Variants of a minibinder against ribosomal silencing factor RsfS

The target is ribosomal silencing factor RsfS from Acidobacteriota, with this sequence: MTLDSRLATVVDAARSKKAFRIRLVDVSQIASFTDTMAFMSGGSDRQNRAIAEAIEDALKLADERPISREGEANGNWVLLDYGNLVVHVMDEETRRHYNLEGLWSTGLELELPAETHPDSEVRS

Our starting design is a minibinder of 85 residues: SNAANNEEPNLTPEDREAVAFFIRMIFGQLKRGKISQAGFDKDMKALFAHMEVTAADLELIIEEHAKDDPDLKAALEGQVVLLKQ

In silico complex, binder last:
């Protein structure tokens, strides 16, 4: 699947589990080890694991699996490595404490795919 | 201040585990040929400066998180040498 289609899949899956502060950063011009980093948060360790699982399940439907993953047992920082994409699902305290977004702040922040018609349409 | 900052650990065990997560991600790309050794060294230097990792911290990270991975252990022993420069 294309990078744009992969990113849309990731963001849609994350939104389905109510992930917040989703940031996509193109680091391809400043790092060689990946092209895009995705940062996002859940409100709890359980929600973080649910977000990460939703992302894995959605990409598995496209026959894509992570090369490696870290932190799933604890949930305060789940890392999914897909090679040209690295996904960080972090609680807000951990995200603020390590400030990985600051480490690669010279990367290009990408606009998120438009949100489709989720629960907000149904509720309203 | 004392020039022996690299001789004392600065990080908690929890912070060392977090640094180890990031190290494994970047080292994995080196092993896959995605980045050069020079790129790896630069990325490690930036990470260690950002997370305030001392040589003593890195030696503890090796003992705690790399002892069962000989390739990673060797790479980090090289990074200890670089930190002491």
């Amino acid at each position: 699947m294309t990078l744009d289609s992969r990113l849309a899949t990731v963001v849609d899956a994350a939104r389905s589990k109510k992930a917040f502060r989703i940031r996509l950063v193109d680091v391809s011009q400043i790092a060689s080890f990946t092209d895009t980093m995705a940062f996002m948060s859940g409100g709890s360790d359980r929600q973080n694991r649910a977000i990460a699982e939703a992302i894995e399940d959605a990409l598995k439907l496209a026959d894509e699996r992570p090369i490696s993953r870290e932190g799933e047992a604890n949930g305060n920082w789940v890392l999914l490595d897909y090679g040209n994409l690295v996904v960080h699902v972090m609680d807000e305290e951990t995200r603020r404490h390590y400030n990985l977004e600051g480490l690669w702040s010279t990367g290009l922040e990408l606009e998120l795919p438009a949100e489709t018609h989720p629960d907000s349409e149904v509720r309203s | 201040s004392n020039a022996a900052n690299n001789e004392e650990p600065n990080l908690t065990p929890e912070d060392r585990e977090a640094v180890a997560f990031f190290i494994r991600m970047i080292f994995g790309q080196l092993k896959r040929g995605k980045i050069s050794q020079a790129g790896f060294d630069k990325d490690m230097k930036a990470l260690f400066a950002h997370m305030e990792v001392t040589a003593a911290d890195l030696e503890l990270i090796i003992e705690e998180h790399a002892k069962d991975d000989p390739d990673l252990k060797a790479a980090l022993e090289g990074q200890v040498v670089l930190l002491k420069q």

Every structure and binding change here comes from a computational model judging predicted interfaces, not from measurement.

We begin with Q29->F, in the binder's first helix. Q29 rests against the target's F33 and forms a hydrogen bond to its backbone. The variant ranks far worse than the start, which remains our working design. The model cannot place this binder reliably, so there are no new contacts to inspect. Perhaps a rigid aromatic ring fits poorly where a flexible, polar side chain sat.

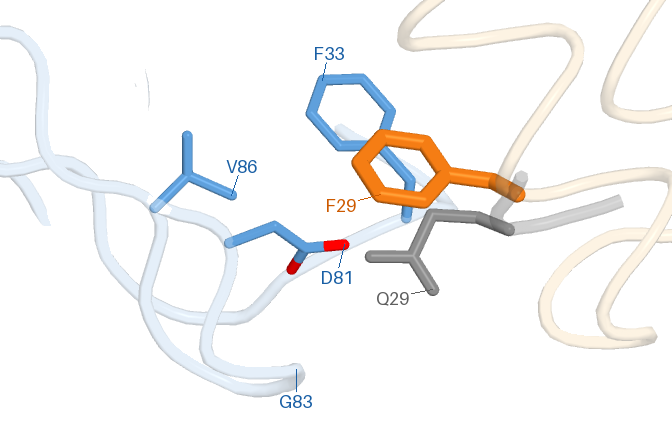
Q29->F near target F33, D81, G83 and V86, with the old side chain in gray, the new one in orange and target residues in blue. The close-ups each come from a single predicted structure, whose polar contacts are dashed; a bond that most other predictions lack is treated as absent in the text.

In the second helix, D43->M replaces an aspartate that also touches the target's F33. This edit is predicted to weaken binding, and we leave it behind. Methionine reaches target A31, F33 and W104, so a wider reach is no guarantee of a better design. The likely reading is that this spot, beside a target loop, prefers a short polar group.

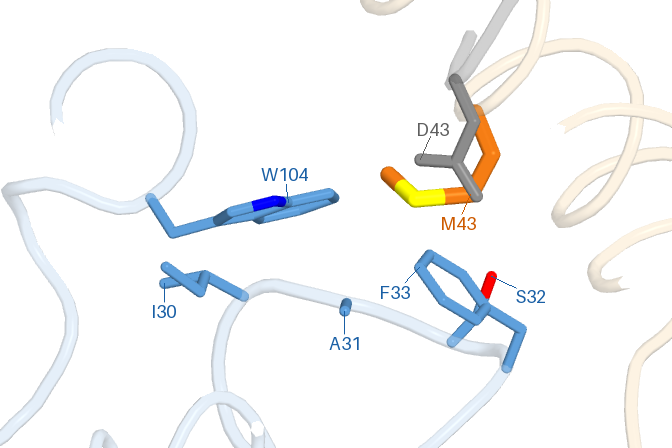
D43->M beside target I30, A31, S32, F33 and W104.

N10->T changes a binder loop residue that has no lasting contact with the target. Predicted binding is essentially unchanged. Threonine stays off the interface as well, which probably explains the result. Elsewhere, the backbone of binder E14 gains a hydrogen bond to target Y98, and binder R24 settles against target E70, without evident benefit. We keep N10.

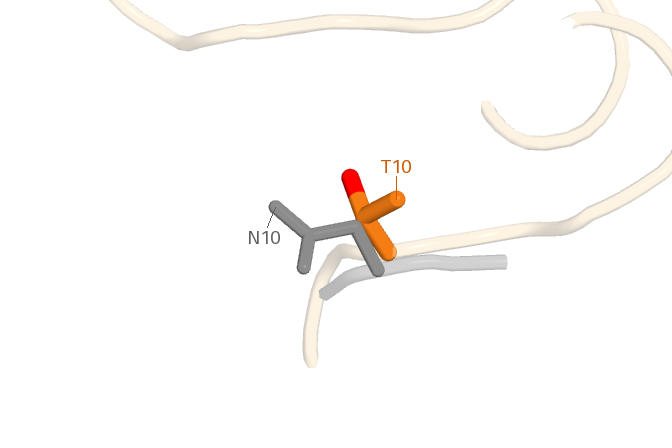
N10->T, with no target residue near enough to be drawn.

Back in the first helix, we have F21->M. The phenylalanine lies against the target's E70 and G71. This variant scores above the working design and takes its place. Methionine keeps both contacts and also reaches target W77. That addition may help, but the gain could simply come from removing a bulky ring from a spot better suited to a slimmer side chain.

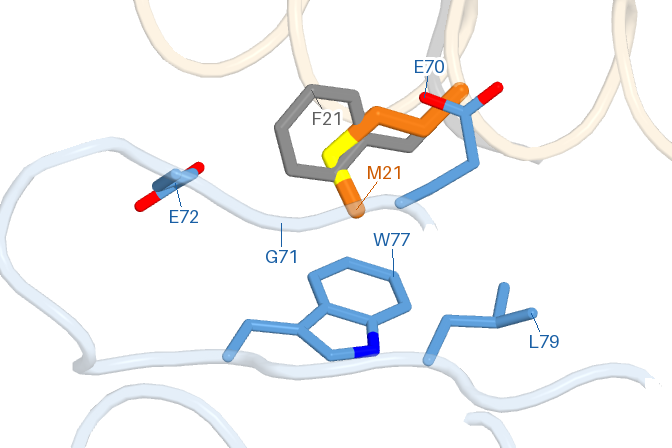
F21->M among target E70, G71, E72, W77 and L79.

With M21 in place, E14->K reverses the charge of a first-helix residue that only grazes the target's Y98. The edit is predicted to be harmless but no help, and E14 stays. Lysine brushes target N76 and Y98. Contact this light presumably leaves either charge with little influence.

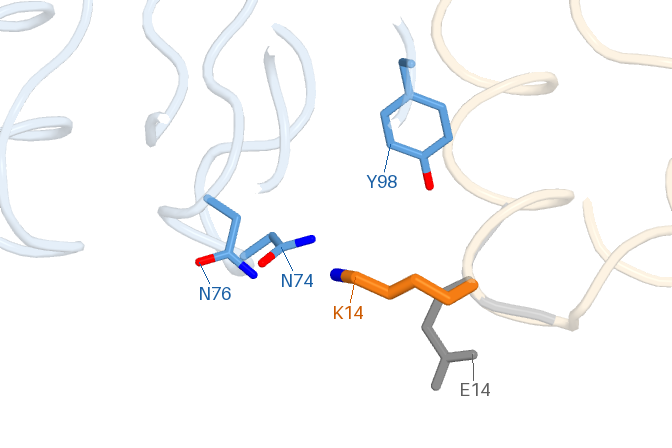
E14->K near target N74, N76 and Y98.

One residue along is D15->E. The binder's aspartate forms hydrogen bonds with target H97 and Y98 and leans on the tyrosine. The variant ranks level with the working design, so we do not adopt it. Glutamate touches both residues and keeps the hydrogen bond to H97, but loses the one to Y98. Apparently a longer acid can serve here too.

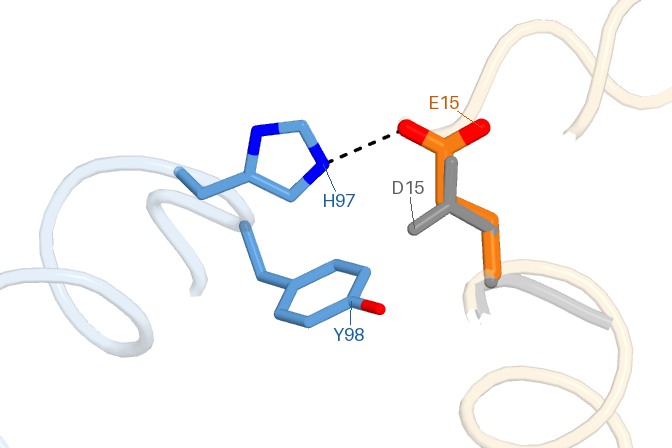
D15->E facing target H97 and Y98.

At the same position, D15->N puts an amide in place of the acid that bonds to target H97 and Y98. Predicted binding is weaker, and we retain D15. Asparagine makes the same contacts as glutamate did, including the hydrogen bond to H97. Since both replacements lose the bond to Y98 and only the neutral one falls behind, the negative charge is probably what matters.

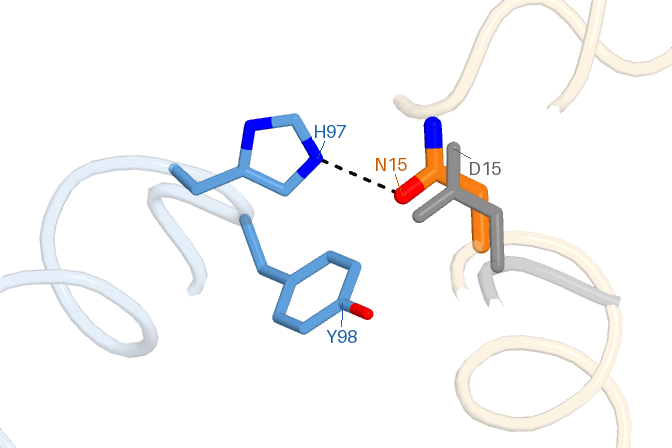
D15->N facing target H97 and Y98.

Now consider H50->N, in the second helix. This histidine forms hydrogen bonds to the backbone of target Y98 and N99 while sitting against N99 and L103. The edit is predicted to be very harmful, and it is dropped. Asparagine holds only the L103 contact, and binder Q29 also stops nestling against target F33. Although asparagine can form hydrogen bonds, it seems to lack the reach and shape to make these ones.

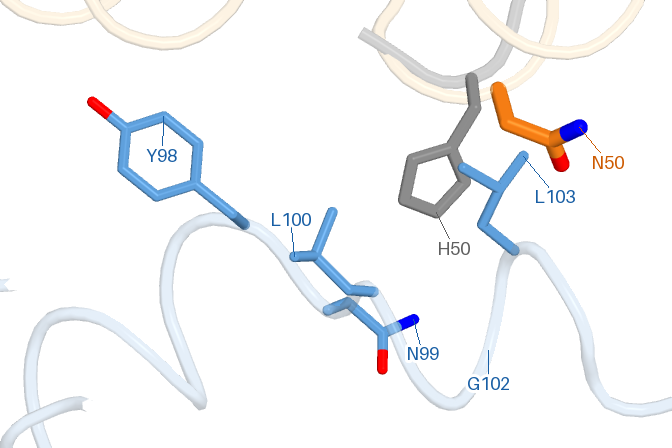
H50->N with target Y98, N99, L100, G102 and L103.

I35->H lies in the loop between those binder helices, where isoleucine touches target S32 and F33. The ranking hardly moves, and I35 remains. Histidine preserves both contacts and adds a hydrogen bond to S32, while binder Q29 loses its bond to the target's F33 backbone. The gain and loss may cancel, or neither may count for much.

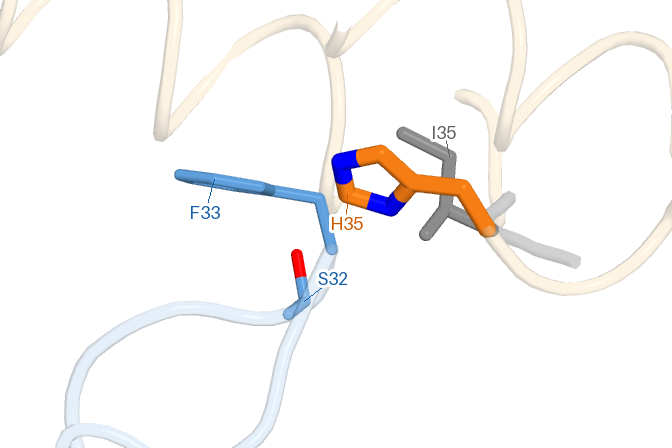
I35->H next to target S32 and F33.

With E17->R, we reverse a charge on the first helix, at a glutamate that makes no consistent target contact. The variant scores about the same as the working design and is set aside. Arginine reaches the target's E72 and forms a salt bridge. Such a pair at the rim of an interface may earn little, because water already accommodates both charges well.

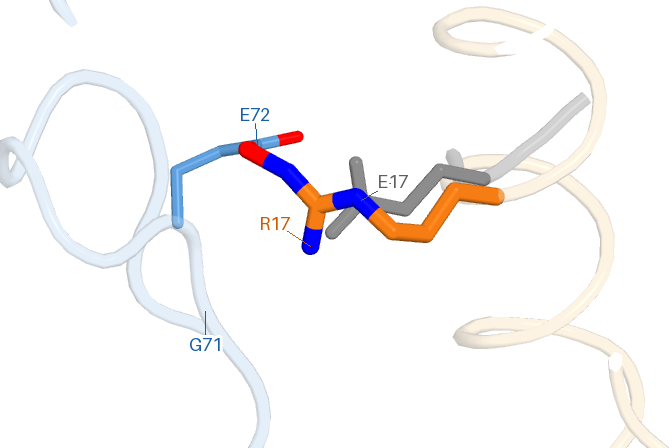
E17->R near target G71 and E72.

G39->M adds a side chain in the second helix, where glycine just skims the target's S32. It is predicted neither to strengthen nor to weaken binding, so G39 stays. Methionine rests on S32, binder E17 and M21 meet target E72, and E17 bonds to the backbone of target A73. These contacts do not explain why the outcome is flat.

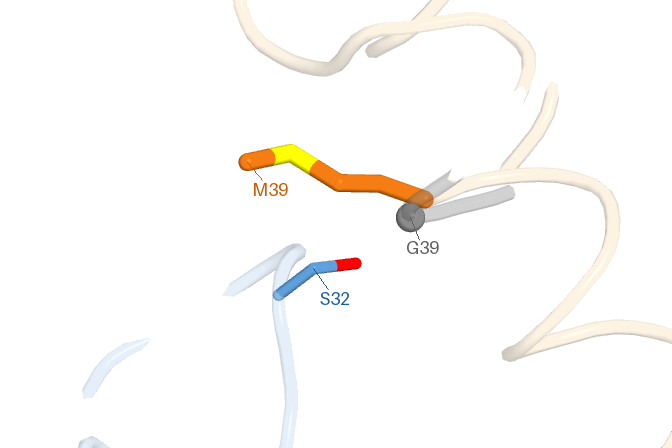
G39->M alongside target S32.

We return to the binder's position 43 with D43->L. In the current working design, the aspartate touches target F33 and forms a hydrogen bond to S32. This variant scores far below it and is discarded. Leucine keeps the F33 contact, but its side chain cannot form the hydrogen bond. Among other shifts, binder I26 leaves target F33, and binder E14 approaches the like-charged target E72. Taken with methionine, this suggests that hydrophobic side chains suit the polar edge of this target loop poorly.

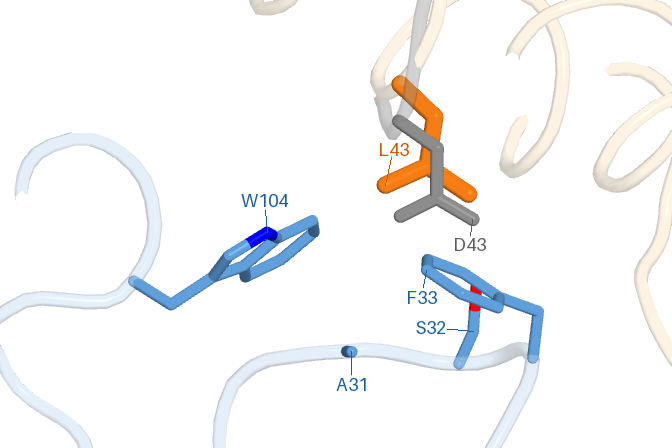
D43->L beside target A31, S32, F33 and W104.

Next comes F22->L, in the first helix. Here the phenylalanine contacts a hydrophobic group on the target, made of F33, L100 and W104. Predicted binding is much stronger, and this becomes the working design. Leucine sits against target W77 and L100. Meanwhile binder M21 trades target G71 for L79, and binder D43 gains a hydrogen bond to the backbone of target S32. A smaller hydrophobic side chain plausibly lets both helices seat more comfortably.

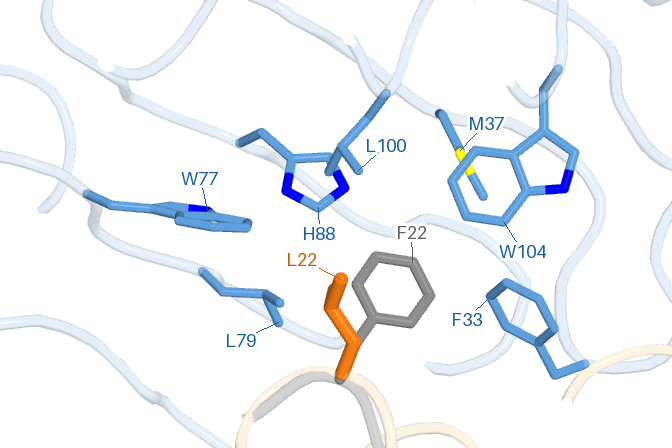
F22->L among target F33, W77, L79, H88, L100 and W104.

A turn further along that helix, M25->P replaces a methionine that touches target F33, L79 and V86. The edit is predicted to be helpful, and we carry it forward with M21 and L22. Proline contacts target F33, L79 and D81. Binder M21 regains target G71, binder K42 bonds to the backbone of target I30, and binder D43 meets target A31 while giving up a hydrogen bond to S32. Proline usually strains a helix, but here its compact ring may allow a closer fit that outweighs the cost.

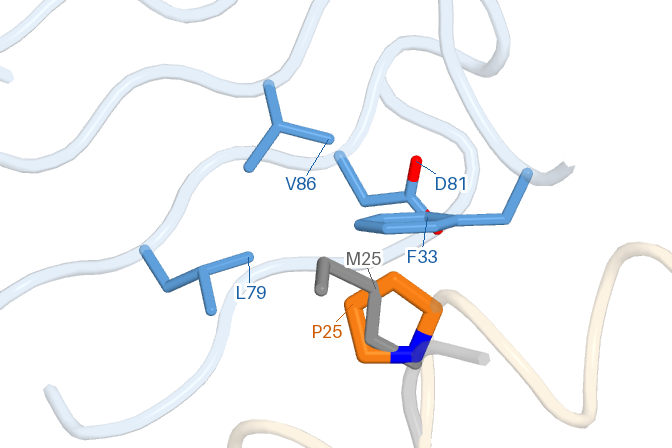
M25->P with target F33, L79, D81 and V86.

A46->S adds a hydroxyl to a second-helix alanine that has only glancing contact with target L103. No real change in binding is predicted, and we keep alanine. Serine is just as loosely engaged with L103, so the target probably has little chance to distinguish these small side chains.

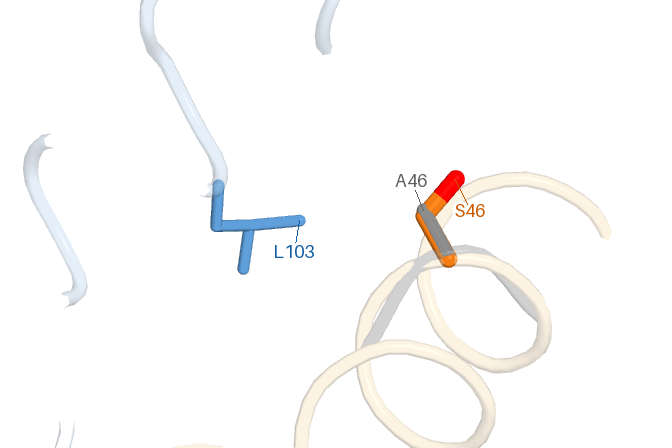
A46->S near target L103.

M21->T revisits the first helix, where methionine now lies against target E70, G71 and W77. The variant ranks alongside the working design, which retains M21. Threonine touches target E70 and L79, giving up G71 and W77. With both methionine and threonine acceptable, the earlier gain here seems more likely to reflect losing the ring than reaching W77, although the neighboring binder residues have changed since then.

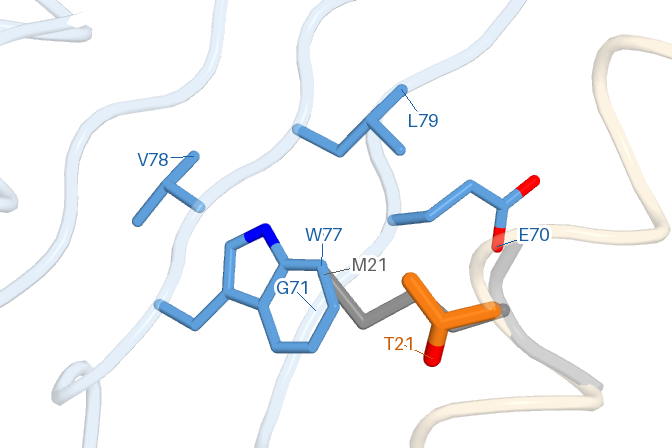
M21->T among target E70, G71, W77, V78 and L79.

Toward the end of the first helix, R32->M replaces an arginine that leans on the target's I67. The edit is predicted to be neutral and is not taken up. Methionine touches I67 too, while binder Q29 loses its hydrogen bond to the target's F33 backbone. This suggests that arginine's hydrocarbon stretch supplies the contact and that its charge is dispensable.

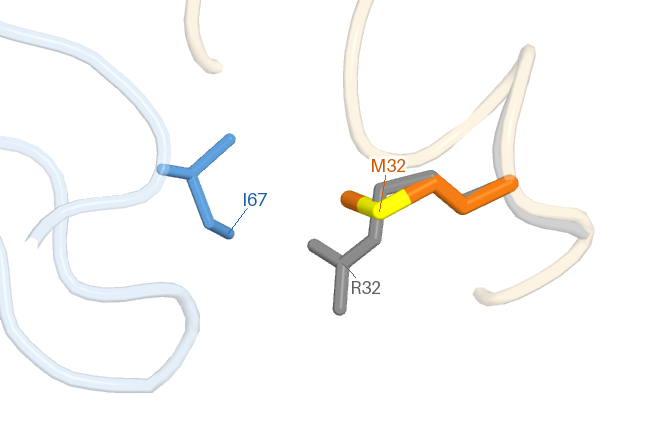
R32->M next to target I67.

Q29->R changes the first-helix glutamine that lies against target F33 and bonds to its backbone. Predicted binding stays about the same, so Q29 remains. Arginine preserves both interactions, touches target G83 and bonds to its backbone, and forms a salt bridge with target D81. However, binder P25 loses target D81 and binder I35 loses target F33, which may offset the additions. Unlike phenylalanine, a flexible side chain with a polar tip appears to fit.

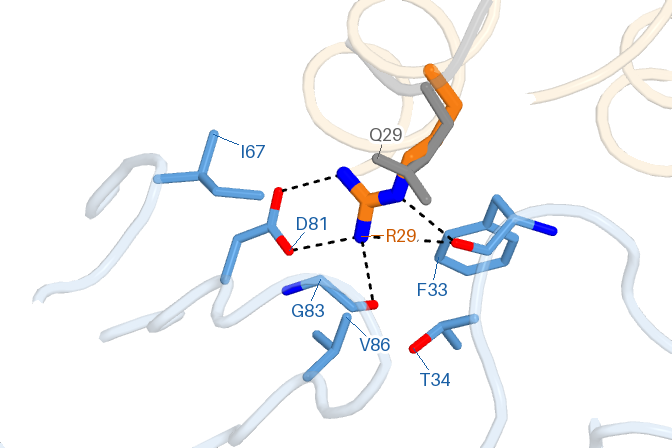
Q29->R with target F33, T34, I67, D81, G83 and V86.

The best design overall is therefore F21->M/F22->L/M25->P, which ranks far better than the start and has a confidently predicted interface. Its sequence is: SNAANNEEPNLTPEDREAVAMLIRPIFGQLKRGKISQAGFDKDMKALFAHMEVTAADLELIIEEHAKDDPDLKAALEGQVVLLKQ

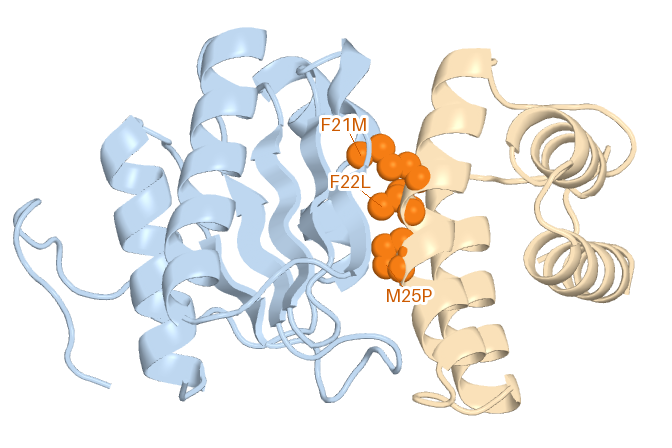
The whole final complex, with the target in pale blue, the binder in pale orange and the side chains that differ from the start as orange spheres.

So what does RsfS want from a binder? The predictions favor a first helix that lays modestly sized side chains across the target's F33, W77, L79 and L100. That means leucine at binder position 22, the largest improvement, along with methionine or threonine at 21 and proline at 25. Phenylalanine is less favorable at both 21 and 22. Binder A18 and I26 extend this surface, and R24 pairs with target E70, though no variant tests those three.

Around that core, the predictions favor particular polar groups. Binder position 15 does best with an acid facing target H97 and Y98, and position 29 with a flexible hydrogen-bond donor beside target F33. On the second helix, they favor aspartate at 43, which bonds to the backbone of target S32 and F33, and histidine at 50, which reaches the backbone of target Y98 and N99.

The binder edits to avoid, by these predictions, are phenylalanine at 29, methionine or leucine at 43, and asparagine at 15 or 50. Extra contacts around the rim, even a salt bridge, bring no clear predicted gain, so the priority is to fit the hydrophobic core while preserving those polar anchors.